# Shaping a minibinder against the HDG8 START domain

The target was the START domain of the homeobox-leucine zipper protein HDG8 from Arabidopsis thaliana.

Target sequence: AETDMSLLSEIAASAVEELKRLFLAEEQFWVKSCIDETYVIDTESYERFSHAVKHFSSTTAHVESSKAVTVVHVEAINLIQMFLDPEKWKELFPTIVNKANTIHVLGSGLPIRGNCNVLQVMWEQLHILSPLVPAREFMVVRCCQEIEKGIWIIADVSHRANFDFGNAACYKRPSGCLIQALPDAHSKVMWIEHVEVDHKLDTHKIYRDLLSGGSGYGAKRWIVTLERMCERMAL

Starting binder sequence: GKKDVSLEEVKKYFNTDDPKEILAAKLTYLEIKAIQKESKDIEKYRIGMSLFLHEQFGVDLDKLKKIYDYYLN

Computed backbone of the complex, before any changes:
């Protein structure tokens, strides 16, 4: 138990540090997508810089990446609470998150700067409502850390690669969001999705092209959904 | 049936030159053929696909409904 907590804490801390670099690395590794005006990572450059280890070596495997930003009229603490609750997570993202369960809670204190005070293992199934695109299942280590006063990161990283479940084989590299409290109960939310996927010919070619460009399962869809659902809550 | 939807057919029938609307029409056609082949819940997938195309590409929901109805019949 103590060993598992220590290992998962190290995994979480490493994920937070990687996300901080990605959120702050402006144009160094990010190029603009021509499809939906979101940003994608130059995978070769980033992997050379970060010494990332690929989890899939198949010729049909690739990395999907995207970054997007929005401002919503919800207090940052309330967003964090909803994101850390699997029922609220599903309710906030109903067209993306089909299933979500907390498997373990390994740290559940209030956010304290410098520590990952909320640490959990969560299983989730994400989908695009299309028979042409497989659902994706992730077993992630999720943590929330206040990195500066009024700025939080919620980080997800796969505990292990998902193989042989009838869905696309996938691994979530450090992904998640940076939430910055703004005046008048507003929050700035930056979102990064960074995922290794092996489609194994199960995903239609048109969708493979869209997904590899950062659309579909990417950050744009998360922030647009968040915007819509936050507006509904304000009514 | 055809494996794909011609660019000219989409432009003519939906009166559009917008690449995003053309892509939406093509995806909708493919979606309907897949749903019909697998005998899945057509209304669930119609709603989900329309929201996806609207949110991802900004295509008008009323136009997406017309596209869907055209290929469903």
């Amino acid at each position: 138990a103590e060993t598992d907590m220590s290992l998962l804490s190290e995994i979480a801390a490493s994920a937070v540090e990687e996300l901080k670099r990605l959120f702050l690395a402006e144009e160094q590794f990010w190029v603009k997508s021509c499809i939906d005006e979101t940003y994608v990572i130059d995978t070769e450059s980033y992997e050379r810089f970060s010494h990332a280890v690929k989890h899939f070596s198949s010729t049909t495997a690739h990395v999907e990446s995207s970054k997007a930003v929005t401002v919503v009229h919800v207090e940052a603490i309330n967003l964090i609470q909803m994101f850390l609750d699997p029922e609220k997570w599903k309710e906030l993202f109903p067209t993306i998150v089909n299933k979500a369960n907390t498997i373990h809670v390994l740290g559940s204190g209030l956010p304290i700067r410098g520590n990952c005070n909320v640490l959990q293992v969560m299983w989730e199934q994400l989908h695009i409502l299309s028979p042409l695109v497989p659902a994706r299942e992730f077993m992630v280590v999720r943590c929330c850390q206040e990195i500066e006063k009024g700025i939080w990161i919620i980080a997800d990283v796969s505990h292990r690669a998902n193989f042989d479940f009838g869905n696309a084989a996938c691994y979530k590299r450090p992904s998640g969001c940076l939430i910055q409290a703004l005046p008048d109960a507003h929050s700035k939310v930056m979102w990064i999705e960074h995922v290794e996927v092996d489609h194994k010919l199960d995903t239609h070619k048109i969708y493979r092209d869209l997904l590899s460009g950062g659309s579909g399962y990417g950050a744009k869809r998360w922030i647009v959904t968040l915007e819509r659902m936050c507006e509904r809550m304000a009514l | 049936g055809k494996k794909d939807v011609s660019l000219e057919e989409v432009k003519k029938y939906f009166n559009t030159d917008d690449p995003k609307e053309i892509l939406a029409a093509k995806l909708t056609y493919l979606e309907i053929k897949a749903i019909q082949k697998e005998s899945k819940d057509i209304e669930k997938y119609r709603i989900g696909m329309s929201l996806f195309l609207h949110e991802q590409f900004g295509v008008d929901l009323d136009k997406l409904k017309k596209i869907y109805d055209y290929y469903l019949n």

No experiment stands behind these structures or binding outcomes; all are computed predictions.

## Binder helix 3 and its polar contacts

When A34M, G48V and Q56H were introduced into the starting binder, predicted binding weakened drastically. Binder Ala34 had rested on target Leu132, Gly48 had grazed target Leu129, and Gln56 had hydrogen-bonded to target Asp36 and the Gly216 backbone. The mutant could not be placed reliably, so crowding and lost hydrogen bonds were only possible explanations.

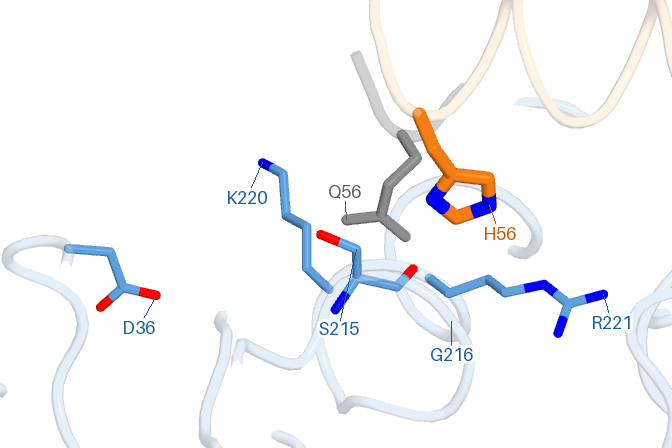
Q56H near target Asp36, Ser215 and Gly216, with the old side chain gray, the new one orange and target residues blue. Only one of the repeated predictions is pictured each time, with dashes for its possible hydrogen bonds; the text follows the consensus of the predictions, so the two can differ.

I47K with H54N versus the starting design: the predicted advantage went to the mutant, which became the current lead. Binder His54 had lacked a steady partner, whereas Asn54 hydrogen-bonded to target Arg228, which lost its salt bridge to binder Glu55. An amide suits arginine's hydrogen-bond donors, but binder Lys47, despite making no lasting contact, may also have contributed.

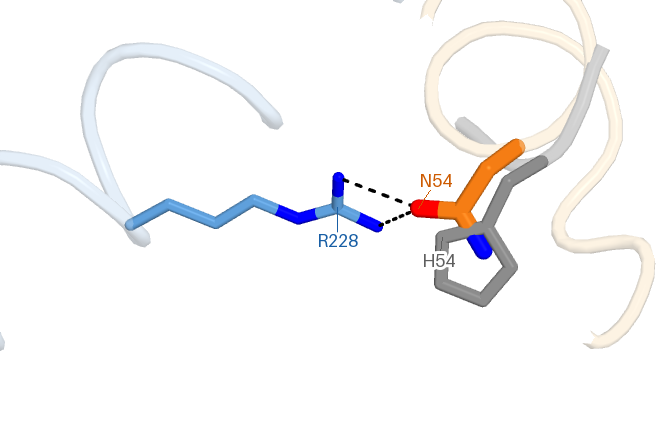
H54N beside target Arg228.

## The target's Pro131 loop and Arg221 helix

Next came E31D, Y45F and S50I. Predicted affinity was slightly raised, and all three were carried forward. The shorter binder Asp31 kept the hydrogen bonds to target Ser130 and Tyr207 and added packing against Pro131 and Tyr207, perhaps a snugger fit. Binder Phe45 held target Pro131 but let go of Leu129 and Ser130, while binder position 50 remained unengaged.

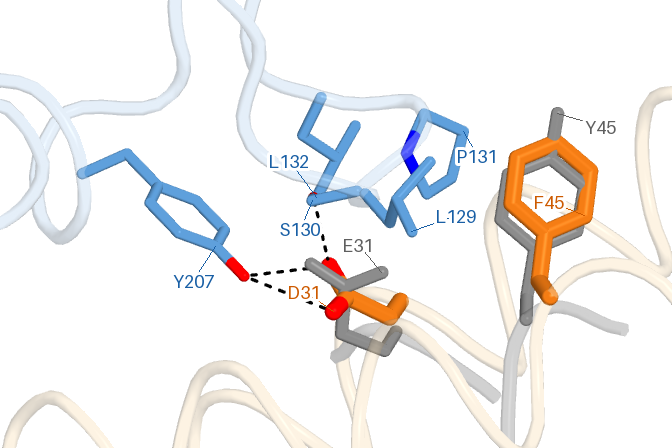
E31D and Y45F near target Leu129, Ser130, Pro131 and Tyr207.

Under L23M, I35W and E55Q, computed affinity moved downward. Binder Glu55 had formed a salt bridge with target Arg221 and a hydrogen bond with target Thr95; neutral Gln55 instead engaged target Val224 and Thr225. Losing the charge was a plausible cost, though binder Met23 on target Ile206 and the bulky Trp35 on target Pro131 could not be excluded.

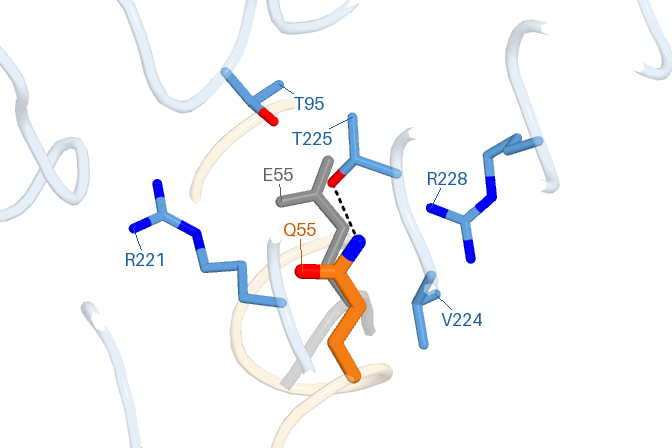
E55Q among target Thr95, Arg221, Val224 and Thr225.

The F52I and N54V mutant was expected to bind far more weakly than the current lead. Binder Phe52 had nestled against target Ile128, Gly216 and Arg221, a spread that isoleucine might not cover, and valine's side chain could not replace Asn54's hydrogen bond to target Arg228. No dependable bound arrangement emerged to test either idea.

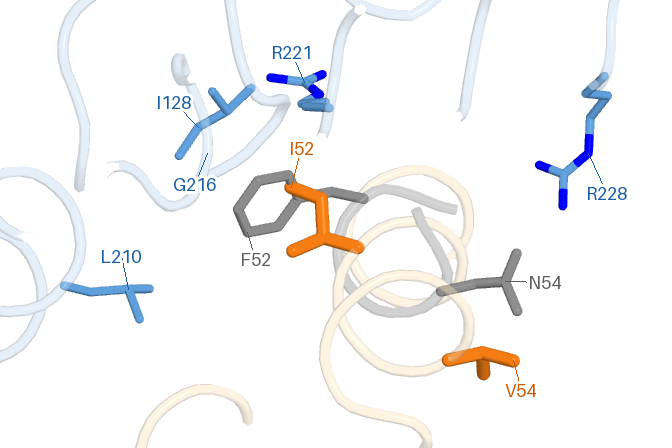
F52I and N54V with target Ile128, Gly216, Arg221 and Arg228.

## Binder helix 2 and position 54

Following L23F and I35L, the modelled complex was about equally stable, and the current lead stayed. Binder Phe23 leaned on target Ile206, which leucine had only brushed, and Leu35 met target Pro131 as isoleucine had. The added hydrophobic contact brought no evident benefit.

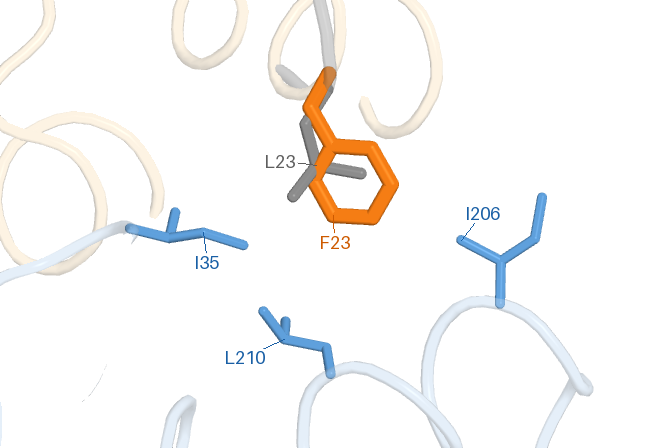
L23F near target Ile35, Ile206 and Leu210.

When T28I, I35V and N54H were introduced, predicted binding stayed about the same, and none was kept. Binder position 28 had no steady partner either way, and the smaller Val35 still reached target Pro131. Binder His54 gave up the hydrogen bond to target Arg228, suggesting that this bond was dispensable.

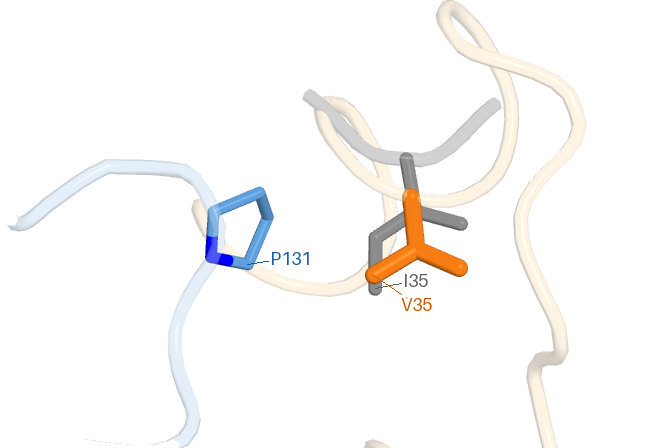
I35V beside target Pro131.

I42P with N54H versus the current lead ended in a predicted tie, leaving the lead unchanged. Neither residue at binder position 42 engaged the target, and His54 again lacked the bond to target Arg228. Binder Glu55 also lost its salt bridge to target Arg221, perhaps offset by new packing such as binder Lys26 on target Ile206.

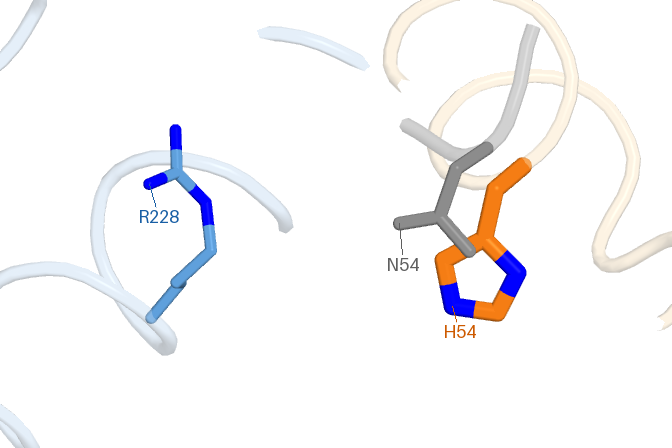
N54H beside target Arg228.

## The hydrophobic face and its rim

Then came Y29F and Q56T. Computed affinity was slightly raised, making this mutant the current lead. Binder Gln56 had hydrogen-bonded to target Asp36, Ser215 and the Gly216 backbone, whereas Thr56 only skimmed the surface, and binder position 29 had no lasting contact before or after. Binder Leu51 regained target Thr95, but the contacts did not clearly explain the gain.

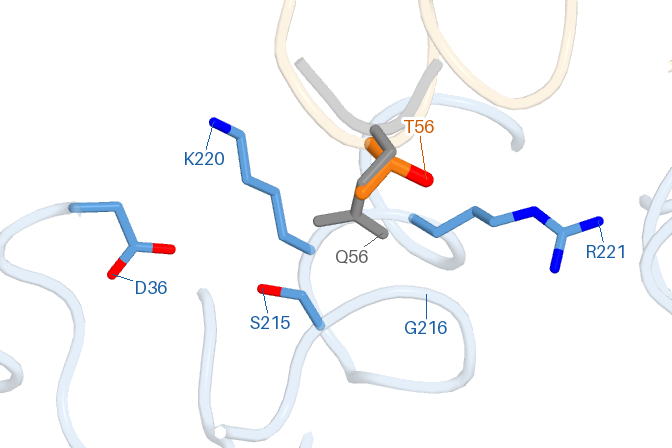
Q56T near target Asp36, Ser215 and Gly216.

Under F45L and F57V, predicted affinity fell. Binder position 45 shifted from target Pro131 to Leu129, and binder Ile35 also lost Pro131. Binder Val57 scarcely reached target Leu210, against which Phe57 had packed. Both mutations traded a ring for a smaller side chain, probably leaving hydrophobic surface less well covered.

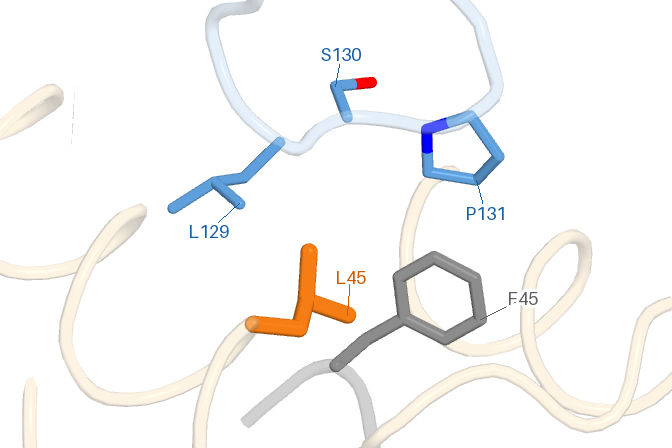
F45L along target Leu129, Ser130 and Pro131.

The mutant carrying L27W, I35L and G48M was expected to bind much more weakly, and no credible complex emerged. Binder Leu27 had sat against target Ile206 and Tyr207, and Gly48 close to target Leu129. Since I35L had been tolerated beside target Pro131, excess bulk at binder position 27 or 48 was the likelier cause.

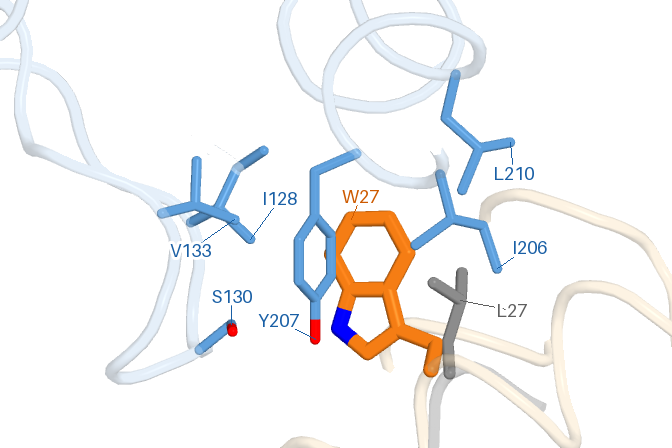
L27W near target Ile206, Tyr207 and Leu210.

Following M49W, F52W and T56M, the modelled complex was less stable. Binder Trp49 gained packing against target Ser130 and Tyr207, and Met56 against target Ser215, Lys220 and Arg221. Binder Trp52 hydrogen-bonded to the target's Ser215 backbone but surrendered phenylalanine's contacts with target Ile128, Tyr207 and Gly216. The new contacts may not have repaid the loss of a well-seated ring.

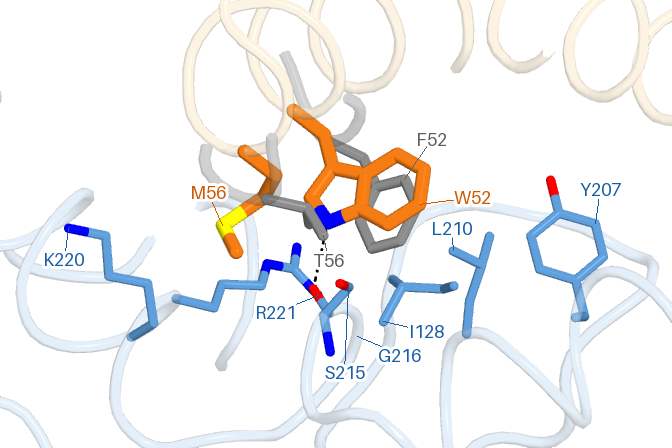
F52W and T56M among target Ile128, Tyr207, Ser215 and Arg221.

## Around target Ser130 and Tyr207

When D41N and F45Y were introduced, predicted binding hardly changed, and neither was retained. Binder position 41, in a loop, remained without a steady partner. Binder Tyr45 lay against target Pro131 just as phenylalanine had, and its hydroxyl found no hydrogen bond to the target.

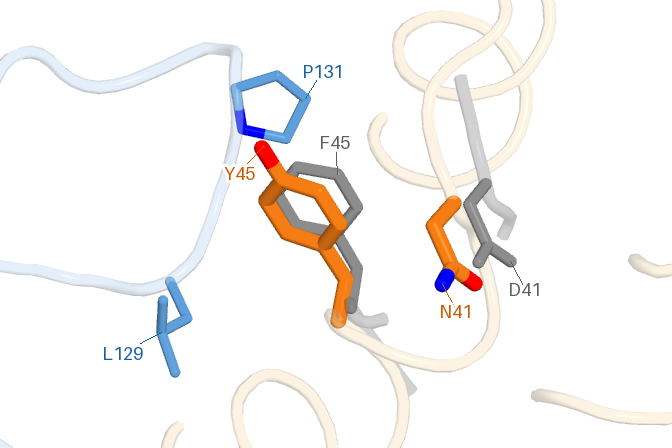
F45Y and D41N, with target Leu129 and Pro131.

L27I with D31W versus the current lead: the predicted advantage stayed with the lead. Binder Trp31 reached the backbone of target Leu129 but lost aspartate's hydrogen bonds to target Ser130 and Tyr207, whose hydroxyls probably suited a small carboxylate better. Binder Ile27 kept target Ile206 but lost Tyr207, so either mutation could have contributed.

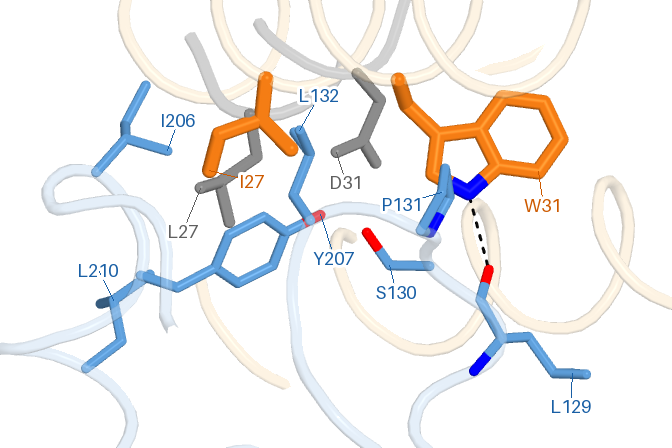
D31W and L27I near target Leu129, Ser130, Ile206 and Tyr207.

The F45Y and T56Q mutant was expected to bind more weakly than the current lead. Binder Tyr45 spread from target Pro131 onto Leu129 and Ser130, and Gln56 recovered a hydrogen bond to target Ser215, but binder Phe52 lost target Ile128. Because F45Y had been tolerated earlier, glutamine seemed the likelier liability.

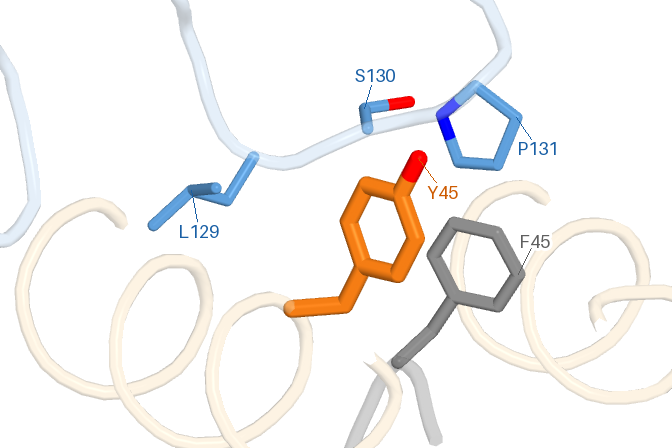
F45Y along target Leu129, Ser130 and Pro131.

Another mutant combined L27I, F45Y and M49I. Predicted affinity was raised, and it became the current lead. Binder Ile27 held both target Ile206 and Tyr207, as leucine had, while Tyr45 added target Leu129 and Ser130 to its Pro131 contact. Binder Ile49, like methionine, touched the target only lightly. New packing of binder Leu23 on target Ile206 and Thr56 on target Leu210 suggested that the whole face had settled better.

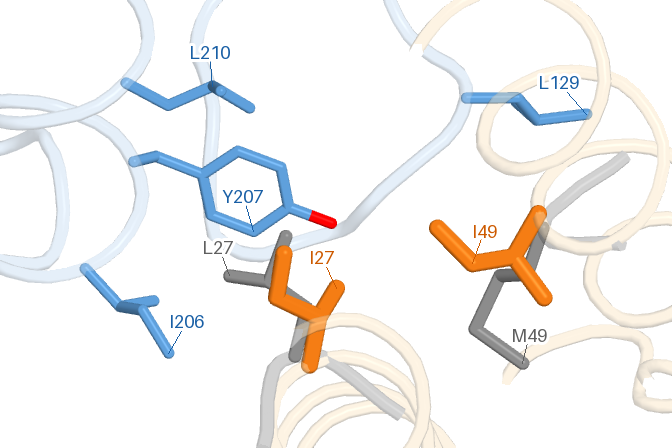
L27I and M49I near target Leu129, Ile206, Tyr207 and Leu210.

## From target Thr95 to Ile206

Under E38K and L51K, computed affinity did not move appreciably, and the current lead stood. Binder Lys38 hydrogen-bonded to the backbone of target Pro131, a residue glutamate had merely grazed, while Lys51 loosened leucine's contact with target Thr95. Target Arg228 switched from binder Glu55 to Asn54, so gains and losses may have cancelled.

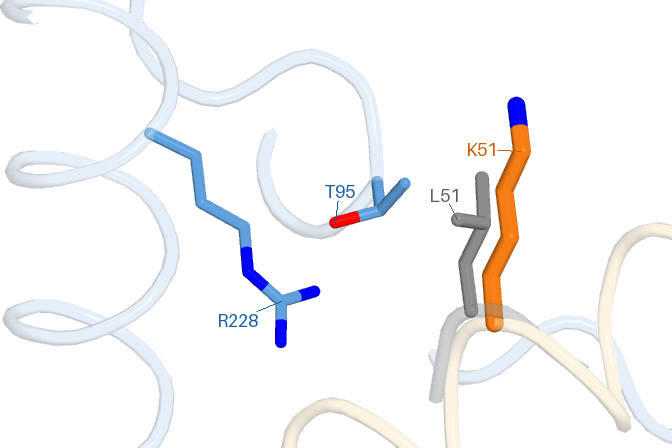
L51K near target Thr95 and Arg228.

The mutant with I27L, I49M and I50S was expected to bind more weakly. Binder Leu27 kept target Tyr207 but lost Ile206, Met49 made only glancing contacts, and position 50 still made no steady ones. Since binder Tyr45 remained, the result suggested that at least one of these isoleucines mattered, perhaps by shaping the binder itself.

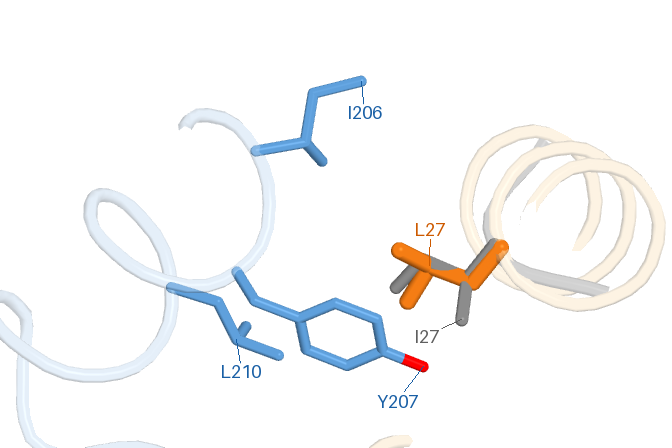
I27L beside target Ile206, Tyr207 and Leu210.

## The interface as a whole

The best design was the lead produced by L27I, F45Y and M49I, predicted to bind far better than the start, with moderate confidence in its modelled interface. It carried L27I, Y29F, E31D, I47K, M49I, S50I, H54N and Q56T, with position 45 back at tyrosine.

Final binder sequence: GKKDVSLEEVKKYFNTDDPKEILAAKITFLDIKAIQKESKDIEKYRKGIILFLNETFGVDLDKLKKIYDYYLN

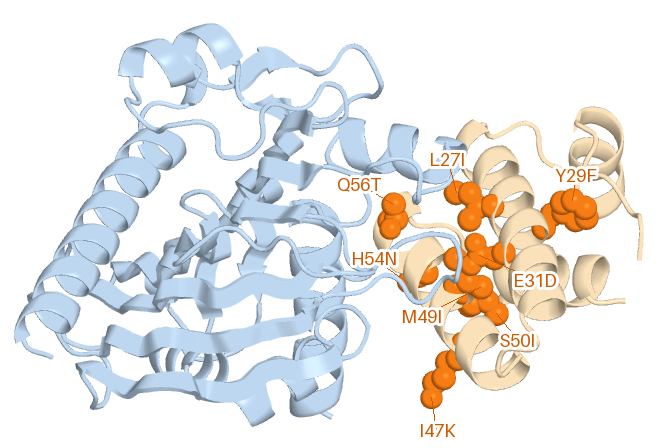
The final complex, with the target pale blue, the binder pale orange and side chains that differ from the start as orange spheres.

The predictions favored a closely fitted hydrophobic face. On the binder, that meant an aliphatic residue at 27 against target Ile206 and Tyr207, an aromatic ring at 45 over the target's Pro131 loop, phenylalanine at 52 among target Ile128, Tyr207 and Arg221, and phenylalanine at 57 against target Leu210. Two binder acids supplied the polar contacts: Asp31 for the hydroxyls of target Ser130 and Tyr207, and Glu55 for target Thr95, Thr225, Arg221 and Arg228.

The predictions also leaned toward threonine at binder position 56 and tolerated isoleucine, leucine or valine at 35. They disfavored mutants that enlarged Gly48, placed tryptophan at 27, 31 or 52, neutralized Glu55, or swapped the contacting rings for aliphatic side chains. Because mutations always came in groups, each of these preferences remained an inference.